Substitutions in a nanobody against an ArsR-type helix-turn-helix protein

The target is an HTH arsR-type domain-containing protein from Armatimonadota.

Target sequence: MNDIVLLGKALSDPTRVRILHALLHSDLCVCEMVDALELGQSTLSAHLQTIRQAGIVETSRRHKMVSYSLAEEARQLIAPIFRLSEPALSADHRLTRDCSRIQERLGLRSHGQCIYGPGQLDRGEDTKK

Starting nanobody, numbered sequentially along the chain: QVQLQESGGGLVQPGGSLRLSCAASGSTLIITIMGWYRQTPGNQRELVATIAINGDTFYADSLKGRFTISRENAENTVYLQMNSLKPEDTAIYYCKYLMRDPNYRFYNYWGQGTQVTVSS

Predicted starting complex, target first:
């Protein structure tokens, strides 16, 4: 019973849904998530704490960067929920923008590692959406 | 087996136009984002444009509206219309597909590239 309640809490906020969608996409460091999701670092940290308390993410520390990943068991619980929400998730402009920005950050990694901190990228202004 | 087939490259004079296409086949994966990148010798691949399955587009600022990305809903095909071509547009152009499976694992697939040459 408690595990399903904690999973429900992790999913009960639009920002946490976006974070979980991003982590389904790839393991991400905090700076990549701040940049891709366009969140303040303190806001992201608070949401990550709630997600971590649900026991659905793992962390690793590499030098000065903390990386987050979904536990395999958590992926198997979360992915069906997202699948049941299609096509609404595929049509969502915020999730689509998040996904595009994640792809940009992943392309900038060096030897599979995040090397750019938050706000170190110069992006073109997106005015056509 | 996912296969990406690019076409439409070639030699063109400055001010000319080309239309690149890239078709995906052999996949049961769900397409999320399609895009075009280009690469000149000695440099990293750079983003040109992307289009998401919902129709949202993004363009690199350096193109200044000269290129248009589009897709065919039923054919898993992405296009890049390139107008007002300049010698600095000379590069190998690669298509890229981001796909996912039902467990929300994501996969990147790259085409083999098509040469675009703009010379007087």
């Amino acid at each position: 019973m408690n595990d399903i309640v904690l999973l429900g809490k992790a999913l009960s906020d639009p920002t946490r849904v976006r974070i979980l969608h991003a982590l389904l996409h790839s393991d991400l460091c905090v700076c990549e998530m701040v940049d891709a999701l366009e969140l303040g670092q303190s806001t992201l940290s608070a949401h990550l704490q709630t997600i971590r308390q649900a026991g659905i993410v793992e962390t690793s520390r590499r030098h000065k960067m903390v990386s987050y990943s979904l536990a395999e068991e958590a992926r198997q619980l979360i992915a069906p929920i997202f699948r049941l929400s299609e096509p609404a998730l595929s049509a969502d402009h915020r999730l689509t923008r998040d996904c595009s920005r994640i792809q940009e950050r992943l392309g900038l990694r060096s030897h599979g590692q995040c090397i750019y901190g938050p706000g170190q990228l110069d992006r073109g202004e997106d005015t056509k959406k | 087996q996912v296969q990406l087939q690019e076409s439409g490259g070639g030699l063109v004079q400055p001010g000319g136009s080309l239309r690149l296409s890239c078709a995906a086949s052999g996949s049961t994966l769900i397409i999320t984002i399609m895009g075009w990148y280009r690469q000149t010798p000695g440099n990293q691949r750079e983003l040109v444009a992307t289009i998401a399955i919902n129709g949202d587009t993004f363009y690199a600022d350096s193109l200044k509206g000269r290129f248009t990305i589009s897709r065919e809903n039923a054919e898993n095909t992405v296009y890049l219309q390139m107008n007002s071509l300049k010698p600095e547009d000379t590069a190998i152009y690669y298509c890229k597909y981001l796909m996912r499976d039902p467990n929300y694992r994501f996969y990147n697939y790259w085409g083999q590239g098509t040469q675009v040459t703009v010379s007087s």

Nothing here was measured in the lab: every structure and every effect on binding is a computational prediction.

1. With p.Tyr104Ile, predicted binding is sharply reduced. This CDR3 tyrosine lies against target Leu24, Ala79, Phe82 and Arg83, and hydrogen-bonds to Glu86 and, through a backbone contact, to Arg75. Isoleucine keeps some hydrophobicity but lacks the ring and hydroxyl, probably both needed here. The variant cannot be placed reliably on the target.

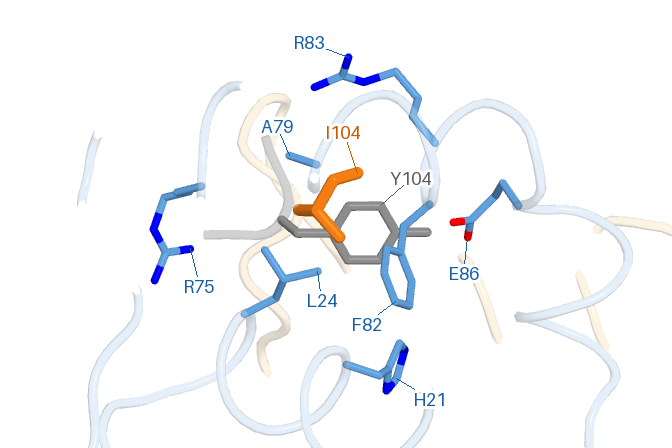
p.Tyr104Ile near target Leu24, Phe82, Arg83 and Glu86, with the old side chain gray, the new one orange and target residues blue. Only one of the repeated predictions is pictured each time, with dashes for its possible hydrogen bonds; some don't hold up in repeat predictions, and the text doesn't count them.

2. The substitution p.Arg105Lys is expected to reduce affinity greatly. In CDR3, Arg105 forms a salt bridge with target Glu72 while sitting close to the like charge of target Arg75. Lysine keeps the charge, yet gives no dependable model of the complex. The contacts do not explain so large a loss.

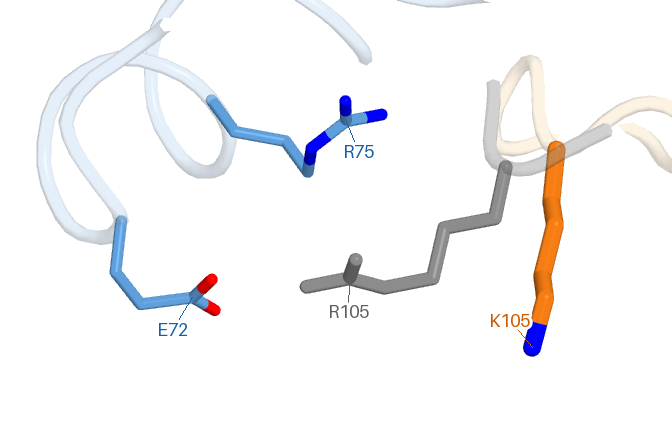
p.Arg105Lys beside target Glu72 and Arg75.

3. For p.Tyr104Asn, predicted binding falls steeply, and the binding mode becomes uncertain. Asparagine can hydrogen-bond, but it is probably too short and polar to cover target Leu24, Ala79 and Phe82 while reaching Glu86.

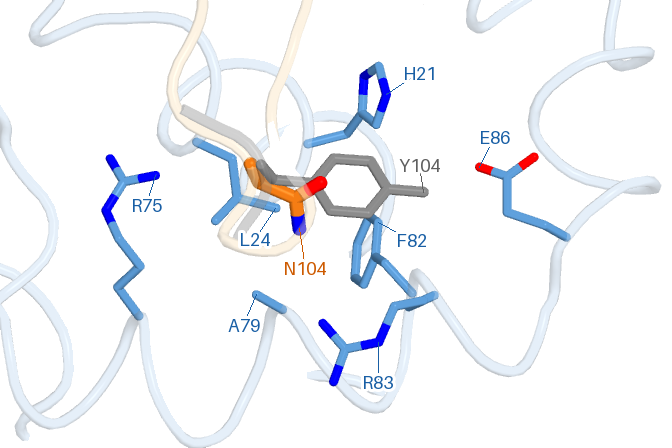
p.Tyr104Asn, overlaid on the earlier design's pose, near target Leu24, Phe82, Arg83 and Glu86.

4. Predicted binding is essentially unchanged by p.Ile53Thr, so the starting design remains the current lead. Ile53 in CDR2 only grazes target Ser90, and threonine finds no consistent partner. Contacts of binder Asp61 with target Gly124 and binder Tyr104 with target Ala79 also disappear, apparently at little cost.

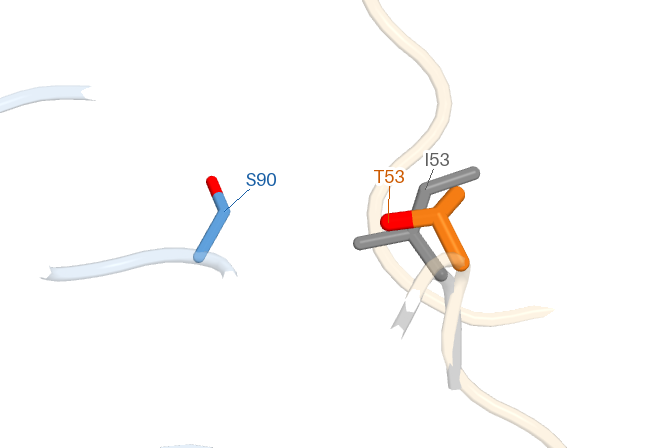
p.Ile53Thr beside target Ser90.

5. Introducing p.Tyr104Pro is predicted to diminish binding severely, leaving no trustworthy pose. Proline has no aromatic face for the patch around target Phe82 and no hydroxyl for Glu86. It also removes the backbone NH and constrains the loop, which may disturb the bond to target Arg75.

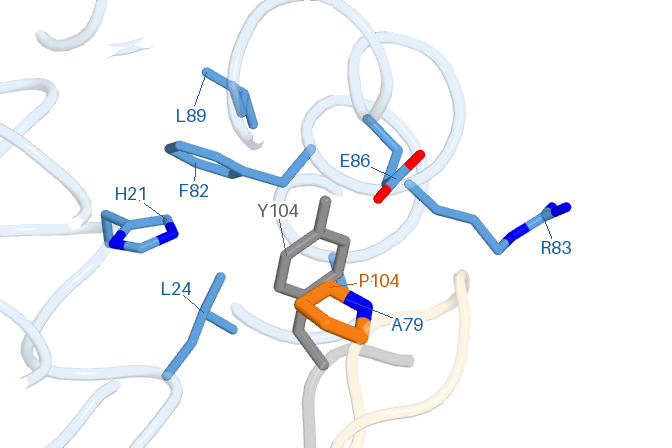
p.Tyr104Pro near target Leu24, Ala79, Phe82 and Glu86.

6. With p.Asn54Leu, predicted binding is reduced. Asn54 in CDR2 both rests against target Thr96 and hydrogen-bonds to it. Leucine is similar in size but has a nonpolar side chain, so the missing bond is a plausible cause, although the new complex is too uncertain to inspect.

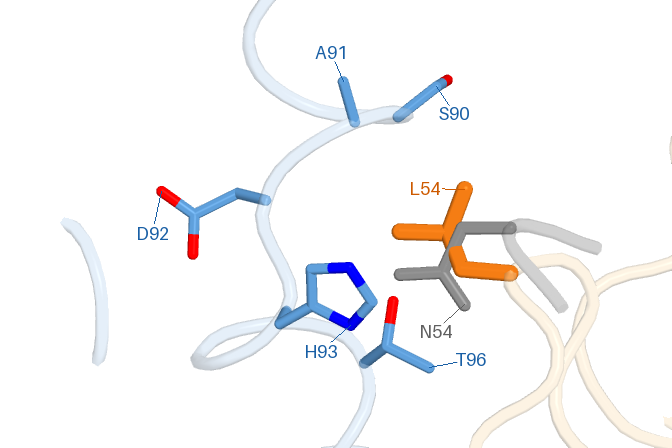
p.Asn54Leu near target Ala91, His93 and Thr96.

7. The substitution p.Arg105Phe leaves predicted binding about the same and is not carried forward. The salt bridge to target Glu72 goes, as does the repulsion from target Arg75, against which the ring now lies. These changes may cancel. Since phenylalanine is tolerated and lysine is not, a flat group beside Arg75 may matter more than positive charge.

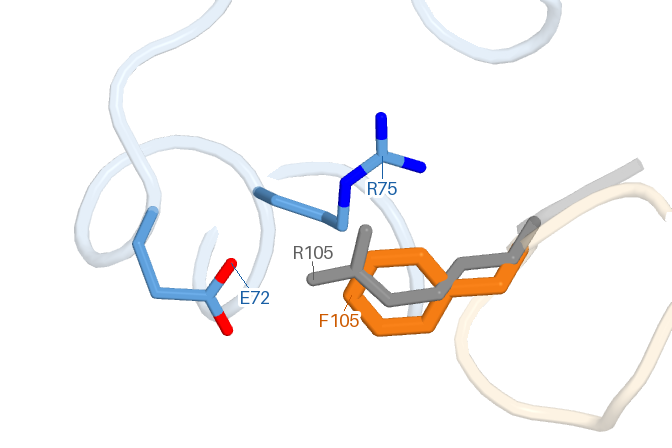
p.Arg105Phe beside target Glu72 and Arg75.

8. Next, p.Leu98Phe is expected to reduce affinity. Leu98 in CDR3 sits against target Gln103, whereas the phenylalanine variant has no well-defined pose. A larger, rigid ring may simply not fit this space.

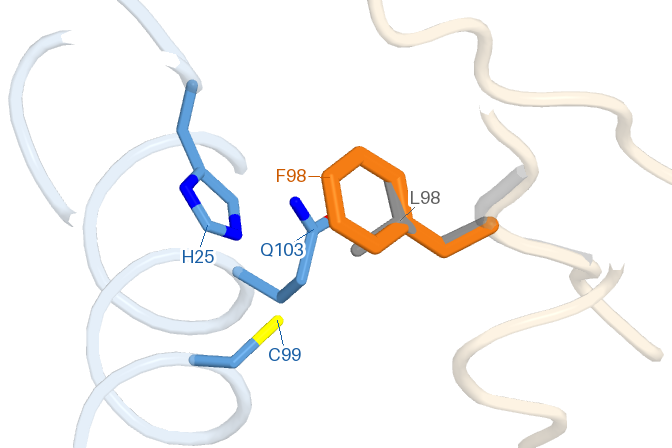
p.Leu98Phe near target His25, Cys99 and Gln103.

9. With p.Leu98Ile, predicted binding is much the same, and the current lead stands. Isoleucine preserves the contact with target Gln103, and the binder's framework Tyr37 gains a hydrogen bond to that residue's backbone, without evident benefit. An aliphatic side chain of leucine's size seems to suffice.

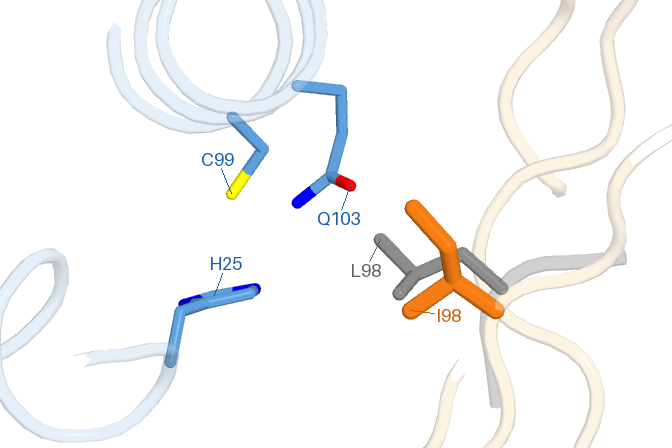
p.Leu98Ile near target His25, Cys99 and Gln103.

10. The substitution p.Phe106Lys is predicted to diminish binding strongly. Phe106 in CDR3 covers target Leu24 and His25, and with lysine the complex cannot be modelled with confidence. Placing a charge against this largely uncharged surface is a likely penalty.

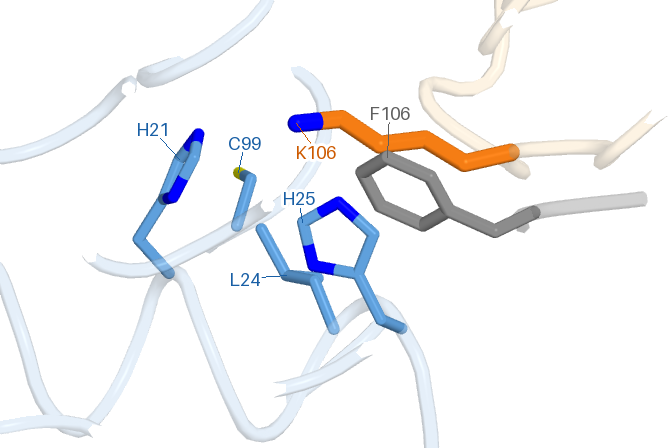
p.Phe106Lys near target His21, Leu24 and His25.

11. Predicted binding is greatly reduced by p.Tyr104Gln, again without a reliable pose. Glutamine reaches further than asparagine but still offers no ring to target Leu24 and Phe82. Taken together, the replacements suggest that this site needs tyrosine's combination of broad packing surface and polar tip.

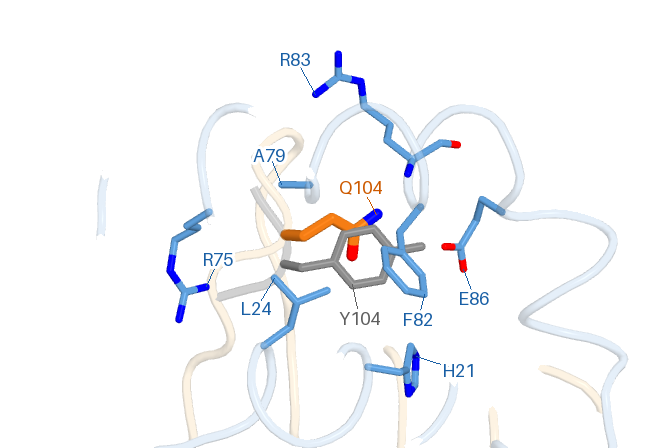
p.Tyr104Gln near target Leu24, Phe82, Arg83 and Glu86.

12. With p.Thr32Val/p.Pro102Trp, predicted binding is improved, and this variant becomes the current lead. In CDR1, Thr32 brushes target Cys99, while valine makes no lasting contact. In CDR3, Trp102 keeps proline's backbone hydrogen bond with target Arg83 and adds packing against it, as suits an indole next to arginine. Elsewhere, binder Asn54 gains a bond to the backbone of target Ala91, and binder Tyr104 loses touch with target Ala79. Tryptophan is the more obvious contributor, but neither substitution is tested alone.

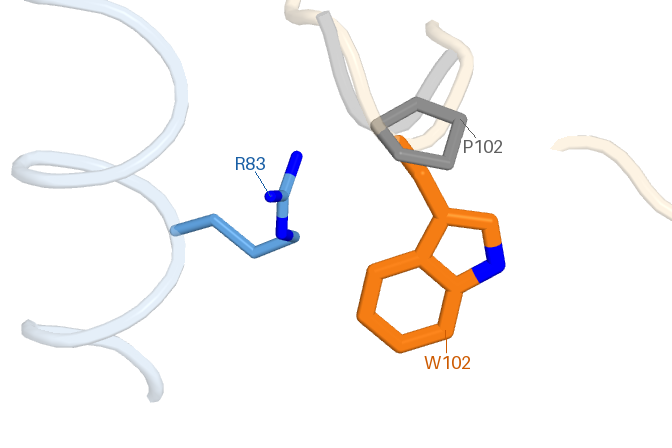
The p.Pro102Trp substitution beside target Arg83.

13. Adding p.Phe106Ser leaves predicted binding roughly unchanged, and it is not retained. Serine gives up target Leu24 but stays against His25 and hydrogen-bonds to it, which may compensate. The earlier loss with lysine therefore probably reflects its charge or length more than the missing ring.

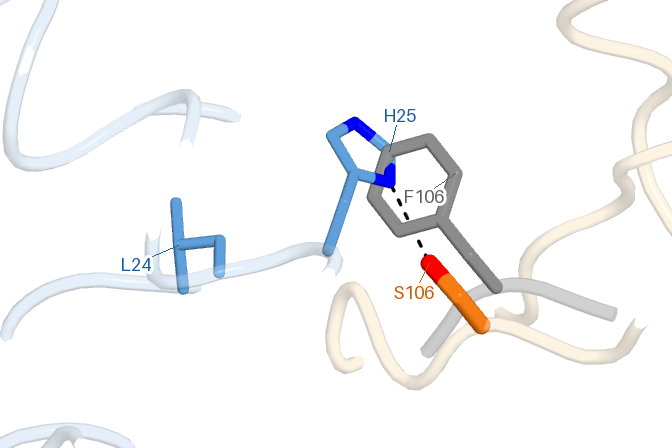
p.Phe106Ser beside target Leu24 and His25.

14. The substitution p.Ile33Leu is expected to enhance affinity and joins the current lead. In CDR1, isoleucine contacts target Cys99 and Ser100, while leucine keeps only Cys99. The gains lie in CDR3, where binder Arg100 and Tyr104 now pack against target Glu86, and Tyr104 recovers target Ala79. Moving the side-chain branch away from the backbone may let the whole nanobody seat better.

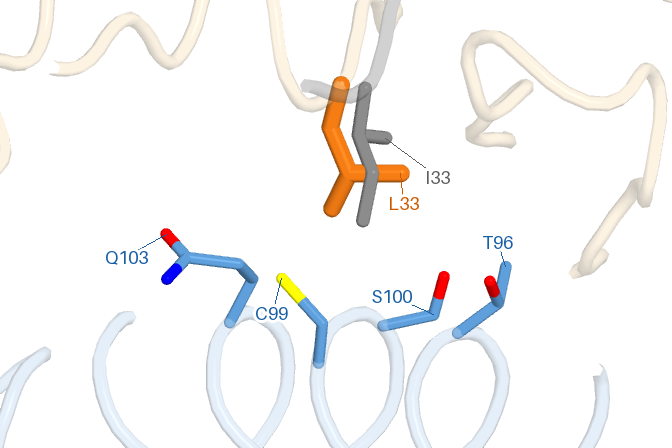
p.Ile33Leu near target Thr96, Cys99, Ser100 and Gln103.

15. For p.Asp56Gly/p.Arg100Lys, predicted binding drops heavily. Asp56 in CDR2 hydrogen-bonds to target His93 and lies against His93 and Thr96, and glycine keeps none of this. In CDR3, Lys100 retains the salt bridge to target Glu86 but loses arginine's packing against it. Removing the aspartate looks the more damaging, though the two effects cannot be separated.

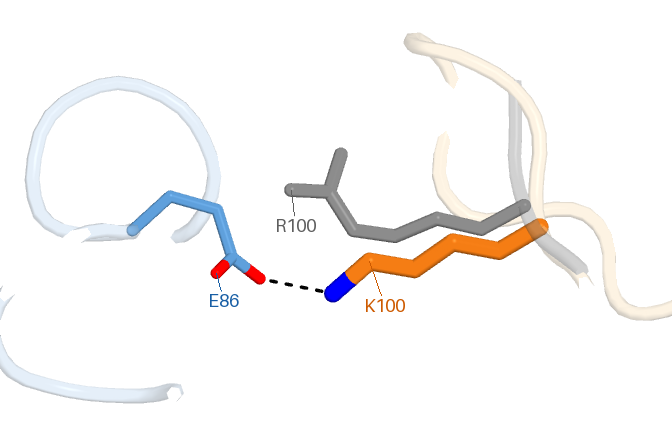
The p.Arg100Lys substitution beside target Glu86.

16. With p.Leu33Ser, expected affinity is far lower, and no convincing pose emerges. A small polar side chain presumably cannot replace leucine's hydrophobic contact with target Cys99, which isoleucine also provides.

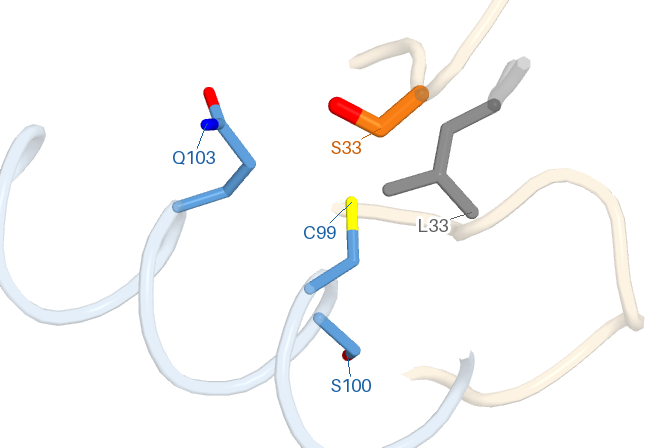
p.Leu33Ser near target Cys99, Ser100 and Gln103.

17. The substitution p.Ala52Gly is predicted to boost binding and is carried into the current lead. Ala52 in CDR2 presses on target Thr96, which glycine hardly reaches. Binder Asn54 now packs against target Ala91 and Thr96, and binder Tyr37 gains a hydrogen bond to target Gln103. Removing the methyl group may give the loop room or flexibility to settle against the target.

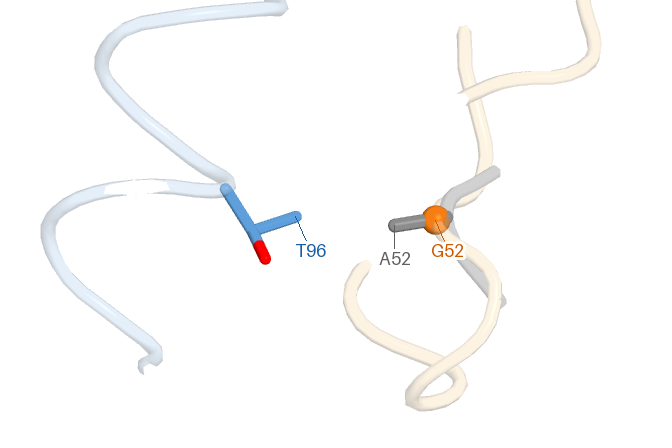
p.Ala52Gly beside target Thr96.

The best design overall carries p.Thr32Val/p.Ile33Leu/p.Ala52Gly/p.Pro102Trp. Its interface is modelled with confidence, and its predicted binding is much stronger than at the start.

Final nanobody: QVQLQESGGGLVQPGGSLRLSCAASGSTLIIVLMGWYRQTPGNQRELVATIGINGDTFYADSLKGRFTISRENAENTVYLQMNSLKPEDTAIYYCKYLMRDWNYRFYNYWGQGTQVTVSS

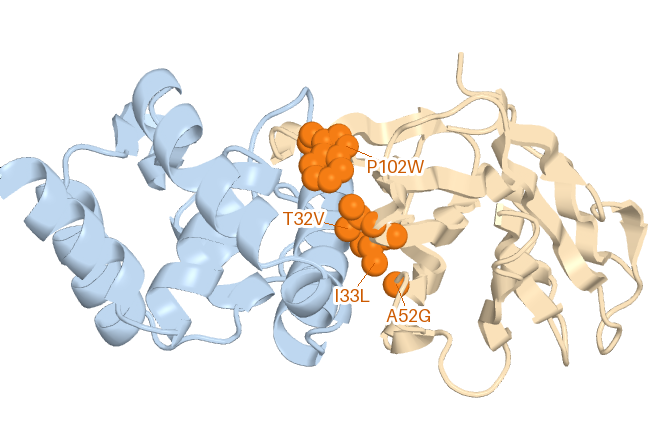
The whole final complex, with the target pale blue, the binder pale orange and side chains that differ from the start as orange spheres.

The predictions favor a binder that grips two mostly helical regions of this target. In the first, binder Tyr104 is the anchor, filling the patch around target Leu24, Ala79 and Phe82 and bonding to Glu86. Beside it, binder Arg100 pairs with target Glu86 and binder Trp102 lies on target Arg83, though neither is tested in isolation. Binder position 105 accepts a flat group, arginine or phenylalanine, near target Arg75. Position 106 accepts phenylalanine or serine against target His25.

In the second region, along target His93 to Glu104, the predictions favor hydrophobic leucine at binder position 33, leucine or isoleucine at 98, and glycine at 52. The polar binder residues Asn54 and Asp56 are best kept for their bonds to target Thr96 and His93, while position 53 appears to matter little. Binder Tyr37 and Lys96 bond to target Gln103, and binder Phe58 covers target Ser100, Arg101 and Glu104, but these positions are not varied.

The predictions argue against replacing binder Tyr104 with a non-aromatic residue, and against lysine at 105 or 106, phenylalanine at 98, leucine at 54, serine at 33, and glycine at 56 combined with lysine at 100.